Lecture notes: substitutions at a nanobody–glutaredoxin interface

Cys15 was the most distinctive residue of this site. It belongs to the Cys-Pro-Asn-Cys motif of a glutaredoxin from Methanomicrobiales, and such motifs carry out the redox chemistry of this protein family. Around it lay a mixed surface. Leu12, Val14, Pro16, Leu37, Leu43, Phe52, Val53 and Met54 offered greasy contacts, Asp38, Glu41, Asp45 and Glu55 carried negative charge, and Arg47 carried positive charge.

The binder was a nanobody, a single antibody domain that meets its target mainly through three loops, CDR1, CDR2 and CDR3. Both chains are numbered sequentially from their first residue, not by an antibody scheme. Every structure and every verdict below was computed; nothing was measured.

Target sequence: MSDSKNIIVYSLEVCPNCEILKSYLQKKEIMYTERSLDDPEALTDLRMNGIFVMEAPVLQIDEEYLTSKEIFAHGEVQNSVEELCKR

Starting binder sequence: QVQLQESGGGLVQAGGSLRLSCAVSGSTSGIIFLDWYRQAPGKQRELVASLHSGGRANYADSVKGRFTITRDNAKNTVYLQMNSLKPEDTAVYYCHAFSRNPYLPYAFEEYWGQGTQVTVSS

Predicted complex (target, then binder):
Amino acid sequence: MSDSKNIIVYSLEVCPNCEILKSYLQKKEIMYTERSLDDPEALTDLRMNGIFVMEAPVLQIDEEYLTSKEIFAHGEVQNSVEELCKR
Amino acid sequence: QVQLQESGGGLVQAGGSLRLSCAVSGSTSGIIFLDWYRQAPGKQRELVASLHSGGRANYADSVKGRFTITRDNAKNTVYLQMNSLKPEDTAVYYCHAFSRNPYLPYAFEEYWGQGTQVTVSS
């Protein structure tokens, strides 16, 4: 199997932290796809995987999920996010 | 804000049926899911059934084929029809709503009812 990860950003249109996360990933040259939390299929998939979204964004890295609380510290994307995406 | 009030719990023989009701009131336009959870003694609360505002239902494997979640929009009431009940279904059943936050467009809220006891005797 390839070492590249399946990375998905779950976002909403009016979401400052979503824009921060996407800019961070783009700057780090991390490829990702985007799913809208306005899409009922996206929310259903998250709930069926035990992820109950309290705030956008959510970041999926293969089978692992990071909530907004786990992505951000002090308004910035935590350094560990790059490591998780590139492992 | 959303208020949830359950009713219809009680004692029933194994193999029997019950229908739980959850009256939904307050600011309901932002609701995305209406759900039923249950909590048996000594266990964690678990999702039993989930109803999306667009009408799609999802169920825990342990209740598929036996339980049905429905909604009556005219009465603002969600139901859980429980058939072929087993002693393992004994729990407090909670109505739950998952909603958009009305003030923060990127945030969500959840609301819980008080719970209603279902006891299934063997």

In the starting model, CDR1 placed Ile32 and Phe33 on target Leu43, and Asp35 in a salt bridge with target Arg47. In CDR2, Ser50 hydrogen-bonded to Arg47, His52 packed on Pro40, and Arg56 paired with Glu41. CDR3 supplied the rest: Phe98 on Leu43 and Val53, Arg100 on Leu12 and in a salt bridge with Asp38, Pro105 on Val14, Tyr106 by Cys15 and Pro16, and Phe108 among Leu12, Leu37, Val53 and Met54. Each candidate below changed two binder residues and was compared with the working design, meaning the best one so far.

1. The first candidate carried I32S + Y106R, one substitution in CDR1 and one in CDR3. It was predicted to be very harmful, and the working design stayed as it was. Before the change, Ile32 packed on target Leu43, while Tyr106 lay against Cys15, Pro16 and Glu55 and its backbone hydrogen-bonded to Ala56. Afterwards the model could not place either new side chain reliably, so no replacement contacts can be read. Arginine lacks the flat aromatic ring of tyrosine, which may have suited the Cys15–Pro16 surface less well, but the two substitutions were not separated.

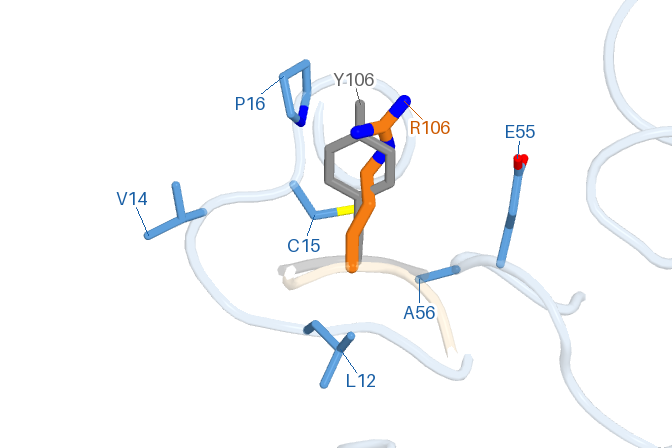
Close-up of Y106R near target residues Leu12, Val14, Cys15, Pro16, Glu55 and Ala56, with the old side chain in gray, the new one in orange and the target's residues in blue. Throughout, dashed lines are the polar contacts of just the one model drawn; the description keeps to bonds found in a majority of the models.

2. The next candidate combined F33I in CDR1 with P102A in CDR3. It came out behind in the prediction and was not carried forward. Phe33 had packed on both Leu43 and Arg47 of the target; Ile33 kept only Arg47. The hydrogen bond from binder Ser50 to Arg47 also disappeared. Residue 102 had no steady target contact before or after. A likely reason is that isoleucine, smaller than phenylalanine and without its ring, covered less of the surface around Leu43.

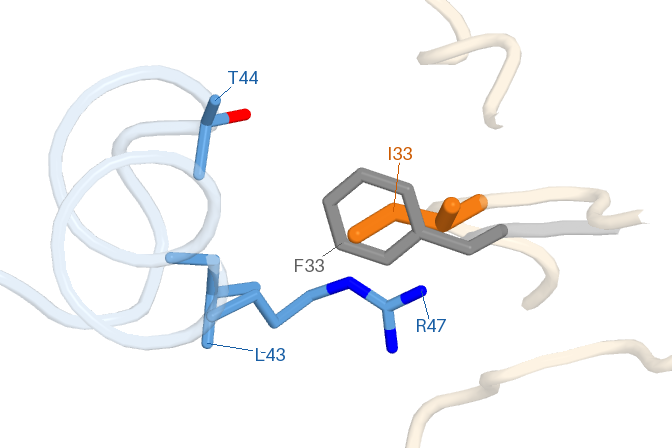
Close-up of F33I near target residues Leu43, Thr44 and Arg47.

3. D35E + R56K kept the charge at both positions, one in CDR1 and the other in CDR2. The pair was computed to be unfavorable, so the working design did not change. Glu35 still formed a salt bridge with target Arg47, but Lys56 lost the one that Arg56 had made with Glu41. Tyr37 gained a hydrogen bond to Arg47, while Ser50 lost its own, and Arg100 no longer packed on Leu12. Glutamate is longer than aspartate, and that extra length may have disturbed the neighbors sharing Arg47. The share of each substitution remained unknown.

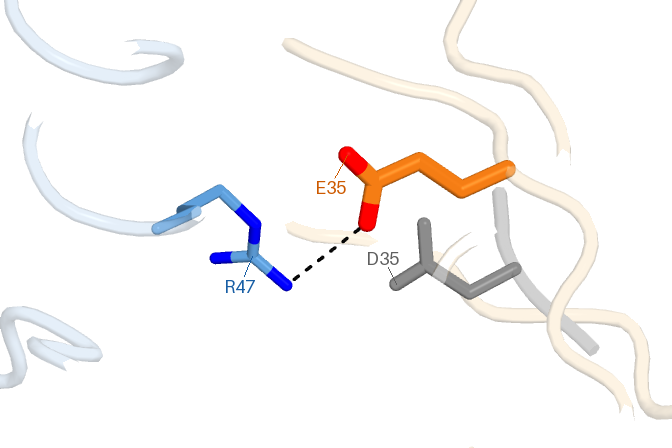
Close-up of D35E near target residue Arg47.

4. F33W + Y106W put a larger aromatic side chain in CDR1 and another in CDR3. The prediction showed essentially no change, and the working design was kept. Trp33 held Leu43 and Arg47 and added Thr44. Trp106 stayed on Cys15 and Pro16 and kept the backbone hydrogen bond to Ala56, but gave up Glu55. Phe108 gained contact with Leu43, whereas Arg56 lost its salt bridge with Glu41. These gains and losses may simply have offset one another.

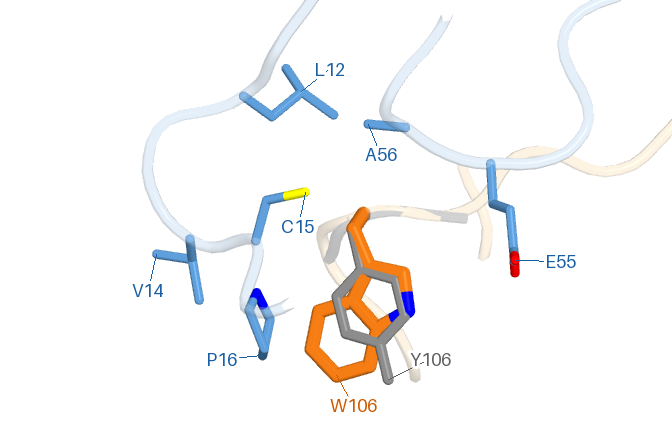
Close-up of Y106W near target residues Leu12, Val14, Cys15, Pro16, Glu55 and Ala56.

5. F33H + F98I replaced two phenylalanines, one in CDR1 and one in CDR3. A large predicted loss followed, and neither substitution was kept. His33 still packed on Leu43 and Arg47, and added Thr44. Ile98 packed on Arg47 instead of on Leu43 and Val53. Histidine is more polar than phenylalanine and may have been a poorer partner for Leu43, yet the contacts alone do not account for so large a drop.

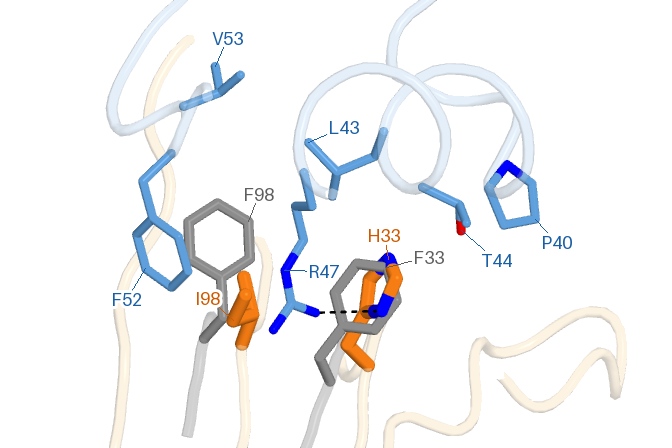
Close-up of F33H + F98I near target residues Pro40, Leu43, Thr44, Arg47, Phe52 and Val53.

6. F33Y + F108M came next, again pairing CDR1 with CDR3. This candidate fell far behind in the prediction, leaving the working design in place. Phe108 had packed on Leu12, Leu37, Val53 and Met54 of the target, with a hydrogen bond between its backbone and that of Met54. Neither Tyr33 nor Met108 could be placed with confidence, so the new contacts are unknown. Methionine has no aromatic ring, which may have weakened the greasy cluster, although Tyr33 could equally have contributed.

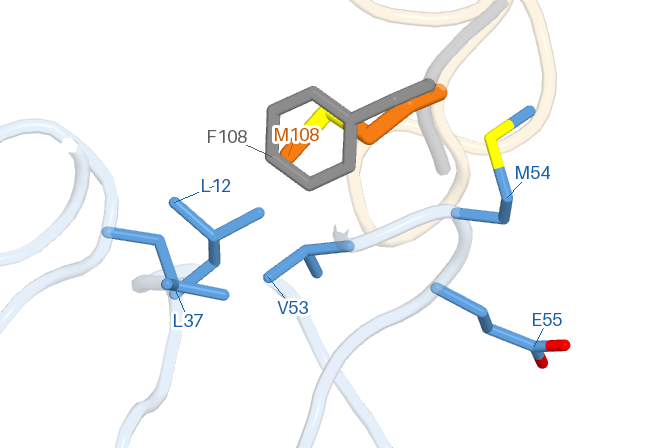
Close-up of F108M near target residues Leu12, Leu37, Val53, Met54 and Glu55.

7. Y106W + E109L changed two CDR3 positions. The pair was computed to be favorable, and both substitutions entered the working design. Trp106 kept Cys15, Pro16 and the backbone hydrogen bond to Ala56, while losing the contact with Glu55. Residue 109 only grazed Met54, as glutamate and then as leucine. The listed contacts therefore do not explain the gain. Leucine may sit more comfortably than a charged glutamate beside greasy Met54, but no candidate tested E109L alone.

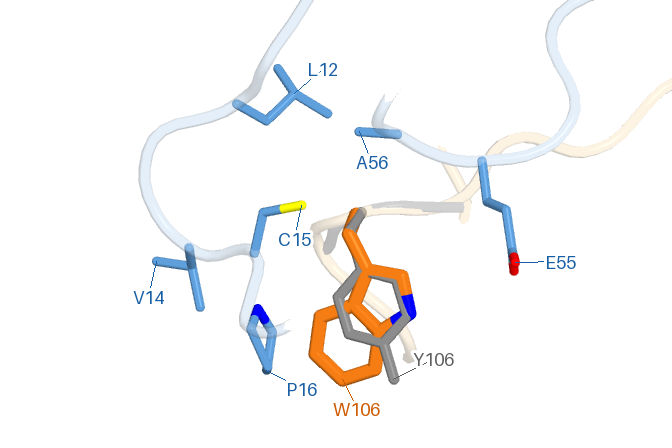
Close-up of Y106W near target residues Leu12, Val14, Cys15, Pro16, Glu55 and Ala56.

8. D35M + F108Y followed, in CDR1 and CDR3. The combination was predicted to be harmful and was dropped. Met35 packed on target Arg47 but, being uncharged, could not keep aspartate's salt bridge. Tyr108 retained Leu12, Val53, Met54 and the backbone hydrogen bond, but lost Leu37. Tyr37 and His96 gained hydrogen bonds to Arg47, while Ser50 lost its own. Phe33 shifted from Arg47 to Pro40, and Glu110 came off Met54. The missing charge pair is a plausible cause, with F108Y a possible contributor.

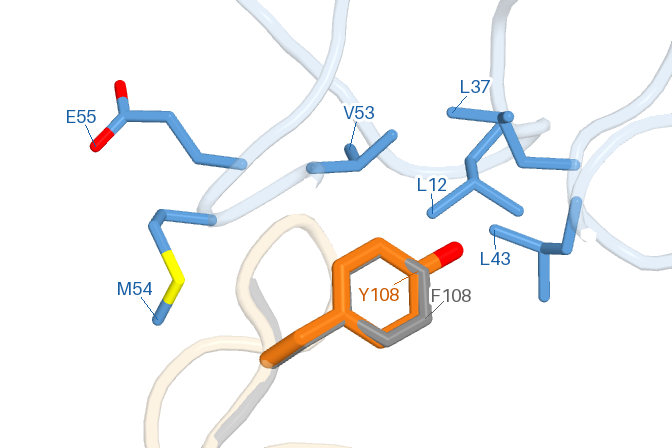
Close-up of F108Y near target residues Leu12, Leu37, Leu43, Val53, Met54 and Glu55.

9. F33E + Y59N introduced a negative charge in CDR1 and a smaller polar residue in CDR2. It came out behind in the prediction, and the working design stood. Glu33 formed a salt bridge with Arg47 but lost the packing on Leu43. Asn59 lost the slight touch that Tyr59 had made with Met48. Arg56 gained packing on Glu41, while the Ser50–Arg47 hydrogen bond and the Glu110–Met54 contact vanished. A charged side chain is a poor match for greasy Leu43, which may have outweighed the new salt bridge.

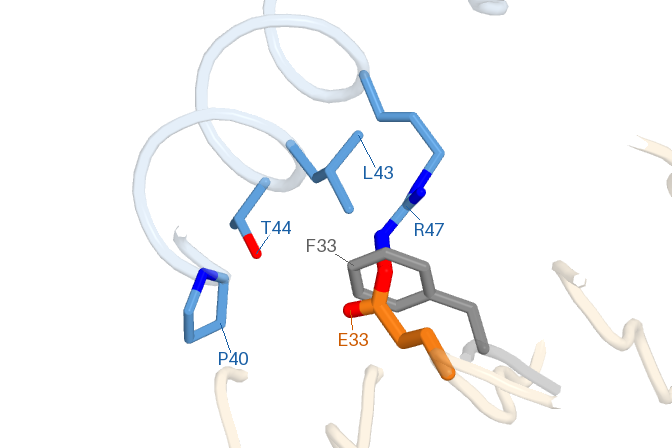
Close-up of F33E near target residues Pro40, Leu43, Thr44 and Arg47.

10. With F33L + Y59F, both new side chains were greasy. The result was a predicted loss, and neither change was retained. Leu33 packed on Arg47 but no longer on Leu43, and Phe59 made no steady contact. Tyr37 gained a hydrogen bond to Arg47 as Ser50 lost one. Like isoleucine before it, leucine was smaller than phenylalanine and had no ring, which may explain the lost coverage of Leu43.

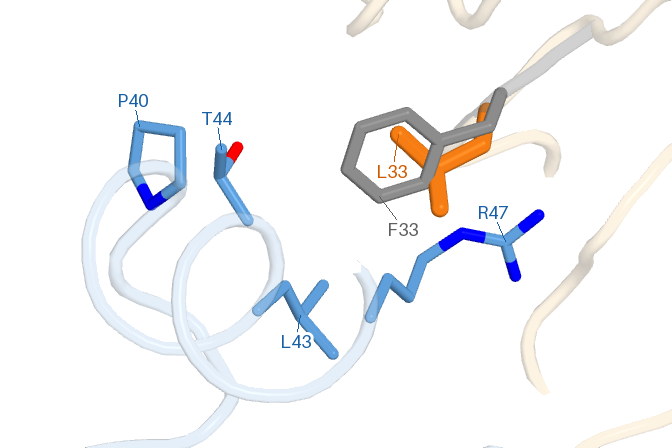
Close-up of F33L near target residues Pro40, Leu43, Thr44 and Arg47.

11. F33Q + P105L joined a polar CDR1 residue to a greasy CDR3 one. The candidate was computed to be strongly unfavorable, and the working design was unchanged. Gln33 merely brushed Leu43, Thr44 and Arg47, whereas Leu105 still packed on Val14. Ser50 lost its hydrogen bond to Arg47, and Glu110 its contact with Met54. Glutamine's polarity probably suited Leu43 poorly, though P105L cannot be excluded as a contributor.

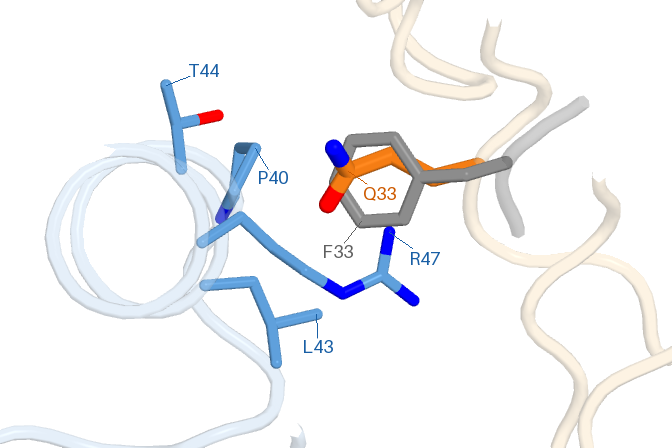
Close-up of F33Q near target residues Pro40, Leu43, Thr44 and Arg47.

12. I32K + P105N brought a positive charge into CDR1 and a polar side chain into CDR3. It came out ahead in the prediction, and both substitutions were carried forward. Lys32 kept the packing on Leu43 and added a salt bridge with Asp38, packing on that residue, and a hydrogen bond to its backbone. Asn105 stayed on Val14. Phe33 gained Thr44, His52 a hydrogen bond to Glu41, and Phe108 contact with Leu43; Tyr37 lost Phe52 and Glu110 lost Met54. The attraction between lysine and aspartate is the likeliest reason, although the pair was not split.

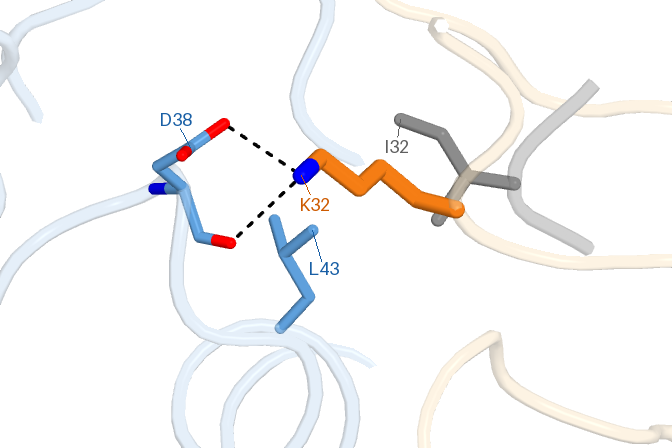
Close-up of I32K near target residues Asp38 and Leu43.

13. L104A + N105P trimmed one CDR3 residue and returned its neighbor to the original proline. A large predicted loss resulted, so Leu104 and Asn105 stayed. Residue 104 had no steady target contact in either form, and Pro105 packed on Val14 just as Asn105 had. Ala107 gained contact with Glu55, but Lys32 lost its salt bridge, hydrogen bond and packing at Asp38. That loss fits the poor result, yet the contacts do not show how changes in CDR3 caused it.

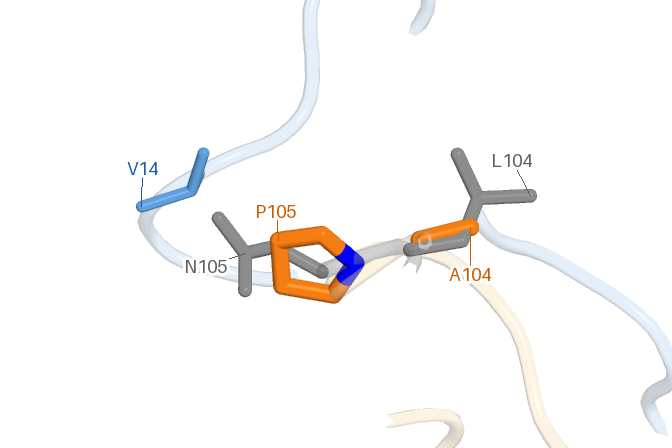
Close-up of L104A + N105P near target residue Val14.

14. F98L + S99V altered adjacent CDR3 residues. The prediction placed it far behind, and the working design remained. Phe98 had packed on Leu43 and Val53; Leu98 only skimmed Leu43, Arg47, Val53 and Met54. Residue 99 had no steady contact before or after. Asn58 gained Met48, but Lys32 lost its hydrogen bond and packing at Asp38, and His52 its hydrogen bond to Glu41. Leucine's smaller size may explain the thinner contact at 98, but not which substitution did the damage.

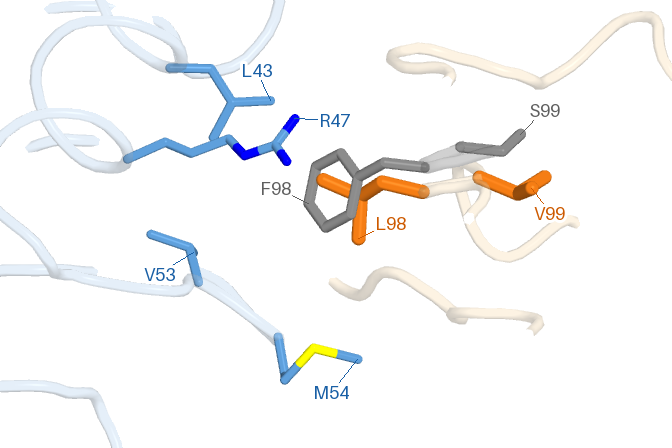
Close-up of F98L + S99V near target residues Leu43, Arg47, Val53 and Met54.

15. G54L + F108M paired a bulkier CDR2 residue with a second test of methionine in CDR3. It was predicted to be very harmful, and nothing was carried forward. Leu54 packed on Pro40, which Gly54 had only grazed. Met108 kept Val53, Met54 and the backbone hydrogen bond, but lost Leu12, Leu37 and Leu43. Lys32 again lost its hydrogen bond and packing at Asp38, and His52 its bond to Glu41. Without phenylalanine's ring, residue 108 probably covered less greasy surface; G54L may also have contributed.

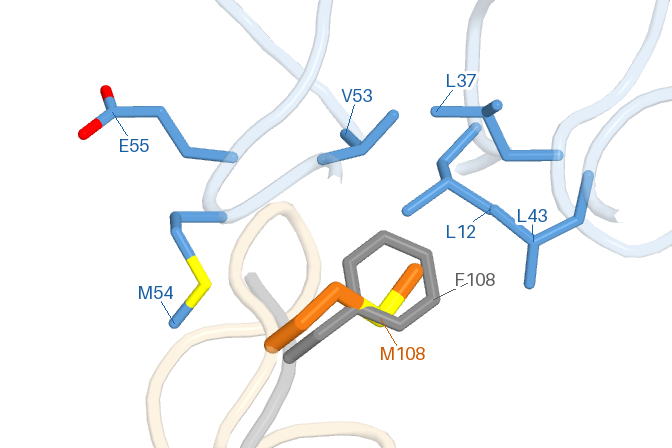
Close-up of F108M near target residues Leu12, Leu37, Leu43, Val53, Met54 and Glu55.

16. H52N + F98L changed CDR2 and brought leucine back to position 98. The pair was computed to be favorable, and both substitutions joined the working design. His52 had packed on Pro40 and Glu41 and hydrogen-bonded to Glu41. Asn52 kept the Pro40 packing and the Glu41 bond, and added hydrogen bonds to Thr44 and to the backbone of Pro40. Leu98 only grazed Arg47, Val53 and Met54. Arg56 gained packing on Thr44 and a salt bridge with Asp45, and Leu47 gained Phe52. Asparagine's small polar side chain may have suited this polar edge, but F98L was not isolated.

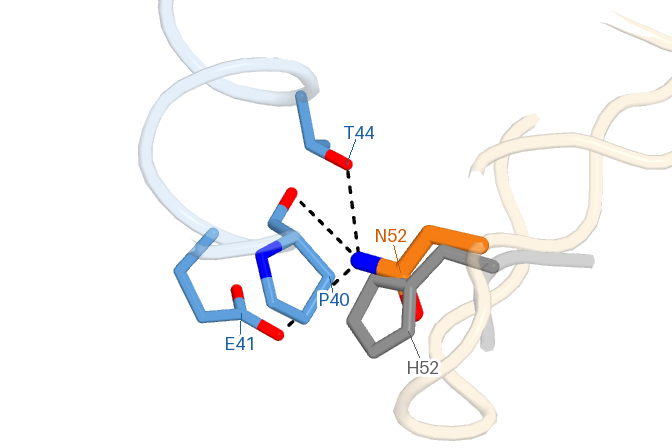
Close-up of H52N near target residues Pro40, Glu41 and Thr44.

This last working design was the overall best, and it was predicted to be far better than the start. It carried I32K, H52N, F98L, P105N, Y106W and E109L.

Final binder sequence: QVQLQESGGGLVQAGGSLRLSCAVSGSTSGIKFLDWYRQAPGKQRELVASLNSGGRANYADSVKGRFTITRDNAKNTVYLQMNSLKPEDTAVYYCHALSRNPYLNWAFLEYWGQGTQVTVSS

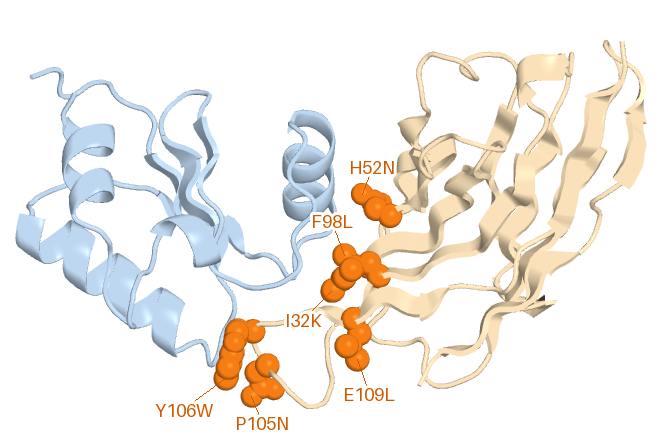
The whole final complex, with the target in pale blue, the binder in pale orange, and the side chains that differ from the start as orange spheres.

What this target wants from a binder, as far as the predictions go, was a greasy core ringed by matched charges. At position 33 they favored a large aromatic side chain that covers Leu43: phenylalanine was never beaten, tryptophan was harmless in its one pairing, and smaller or more polar choices all accompanied losses. Position 108 favored phenylalanine among Leu12, Leu37, Val53 and Met54, since methionine and tyrosine both appeared only in losing pairs. Position 106 favored an aromatic ring beside Cys15 and Pro16, with tryptophan present in one neutral and one favorable pair.

Around that core, the predictions favored lysine at 32 facing Asp38, aspartate at 35 facing Arg47, and arginine at 56 facing Glu41 and Asp45. Arg100, also paired with Asp38, was never varied. Asparagine at 52 looked suited to Pro40, Glu41 and Thr44, and asparagine at 105 sat acceptably on Val14, though each arrived with a partner. Leucine at 98 remained ambiguous, losing beside S99V and gaining beside H52N.

The predictions advise against shrinking the aromatic residues at 33 and 108, removing the charge at 35, or placing arginine at 106. They also suggest caution with changes at 54, 99 and 104, which appeared only in strongly losing pairs. Finally, a new contact was no guarantee: Glu33 gained a salt bridge and Leu54 gained packing, yet both candidates fell behind.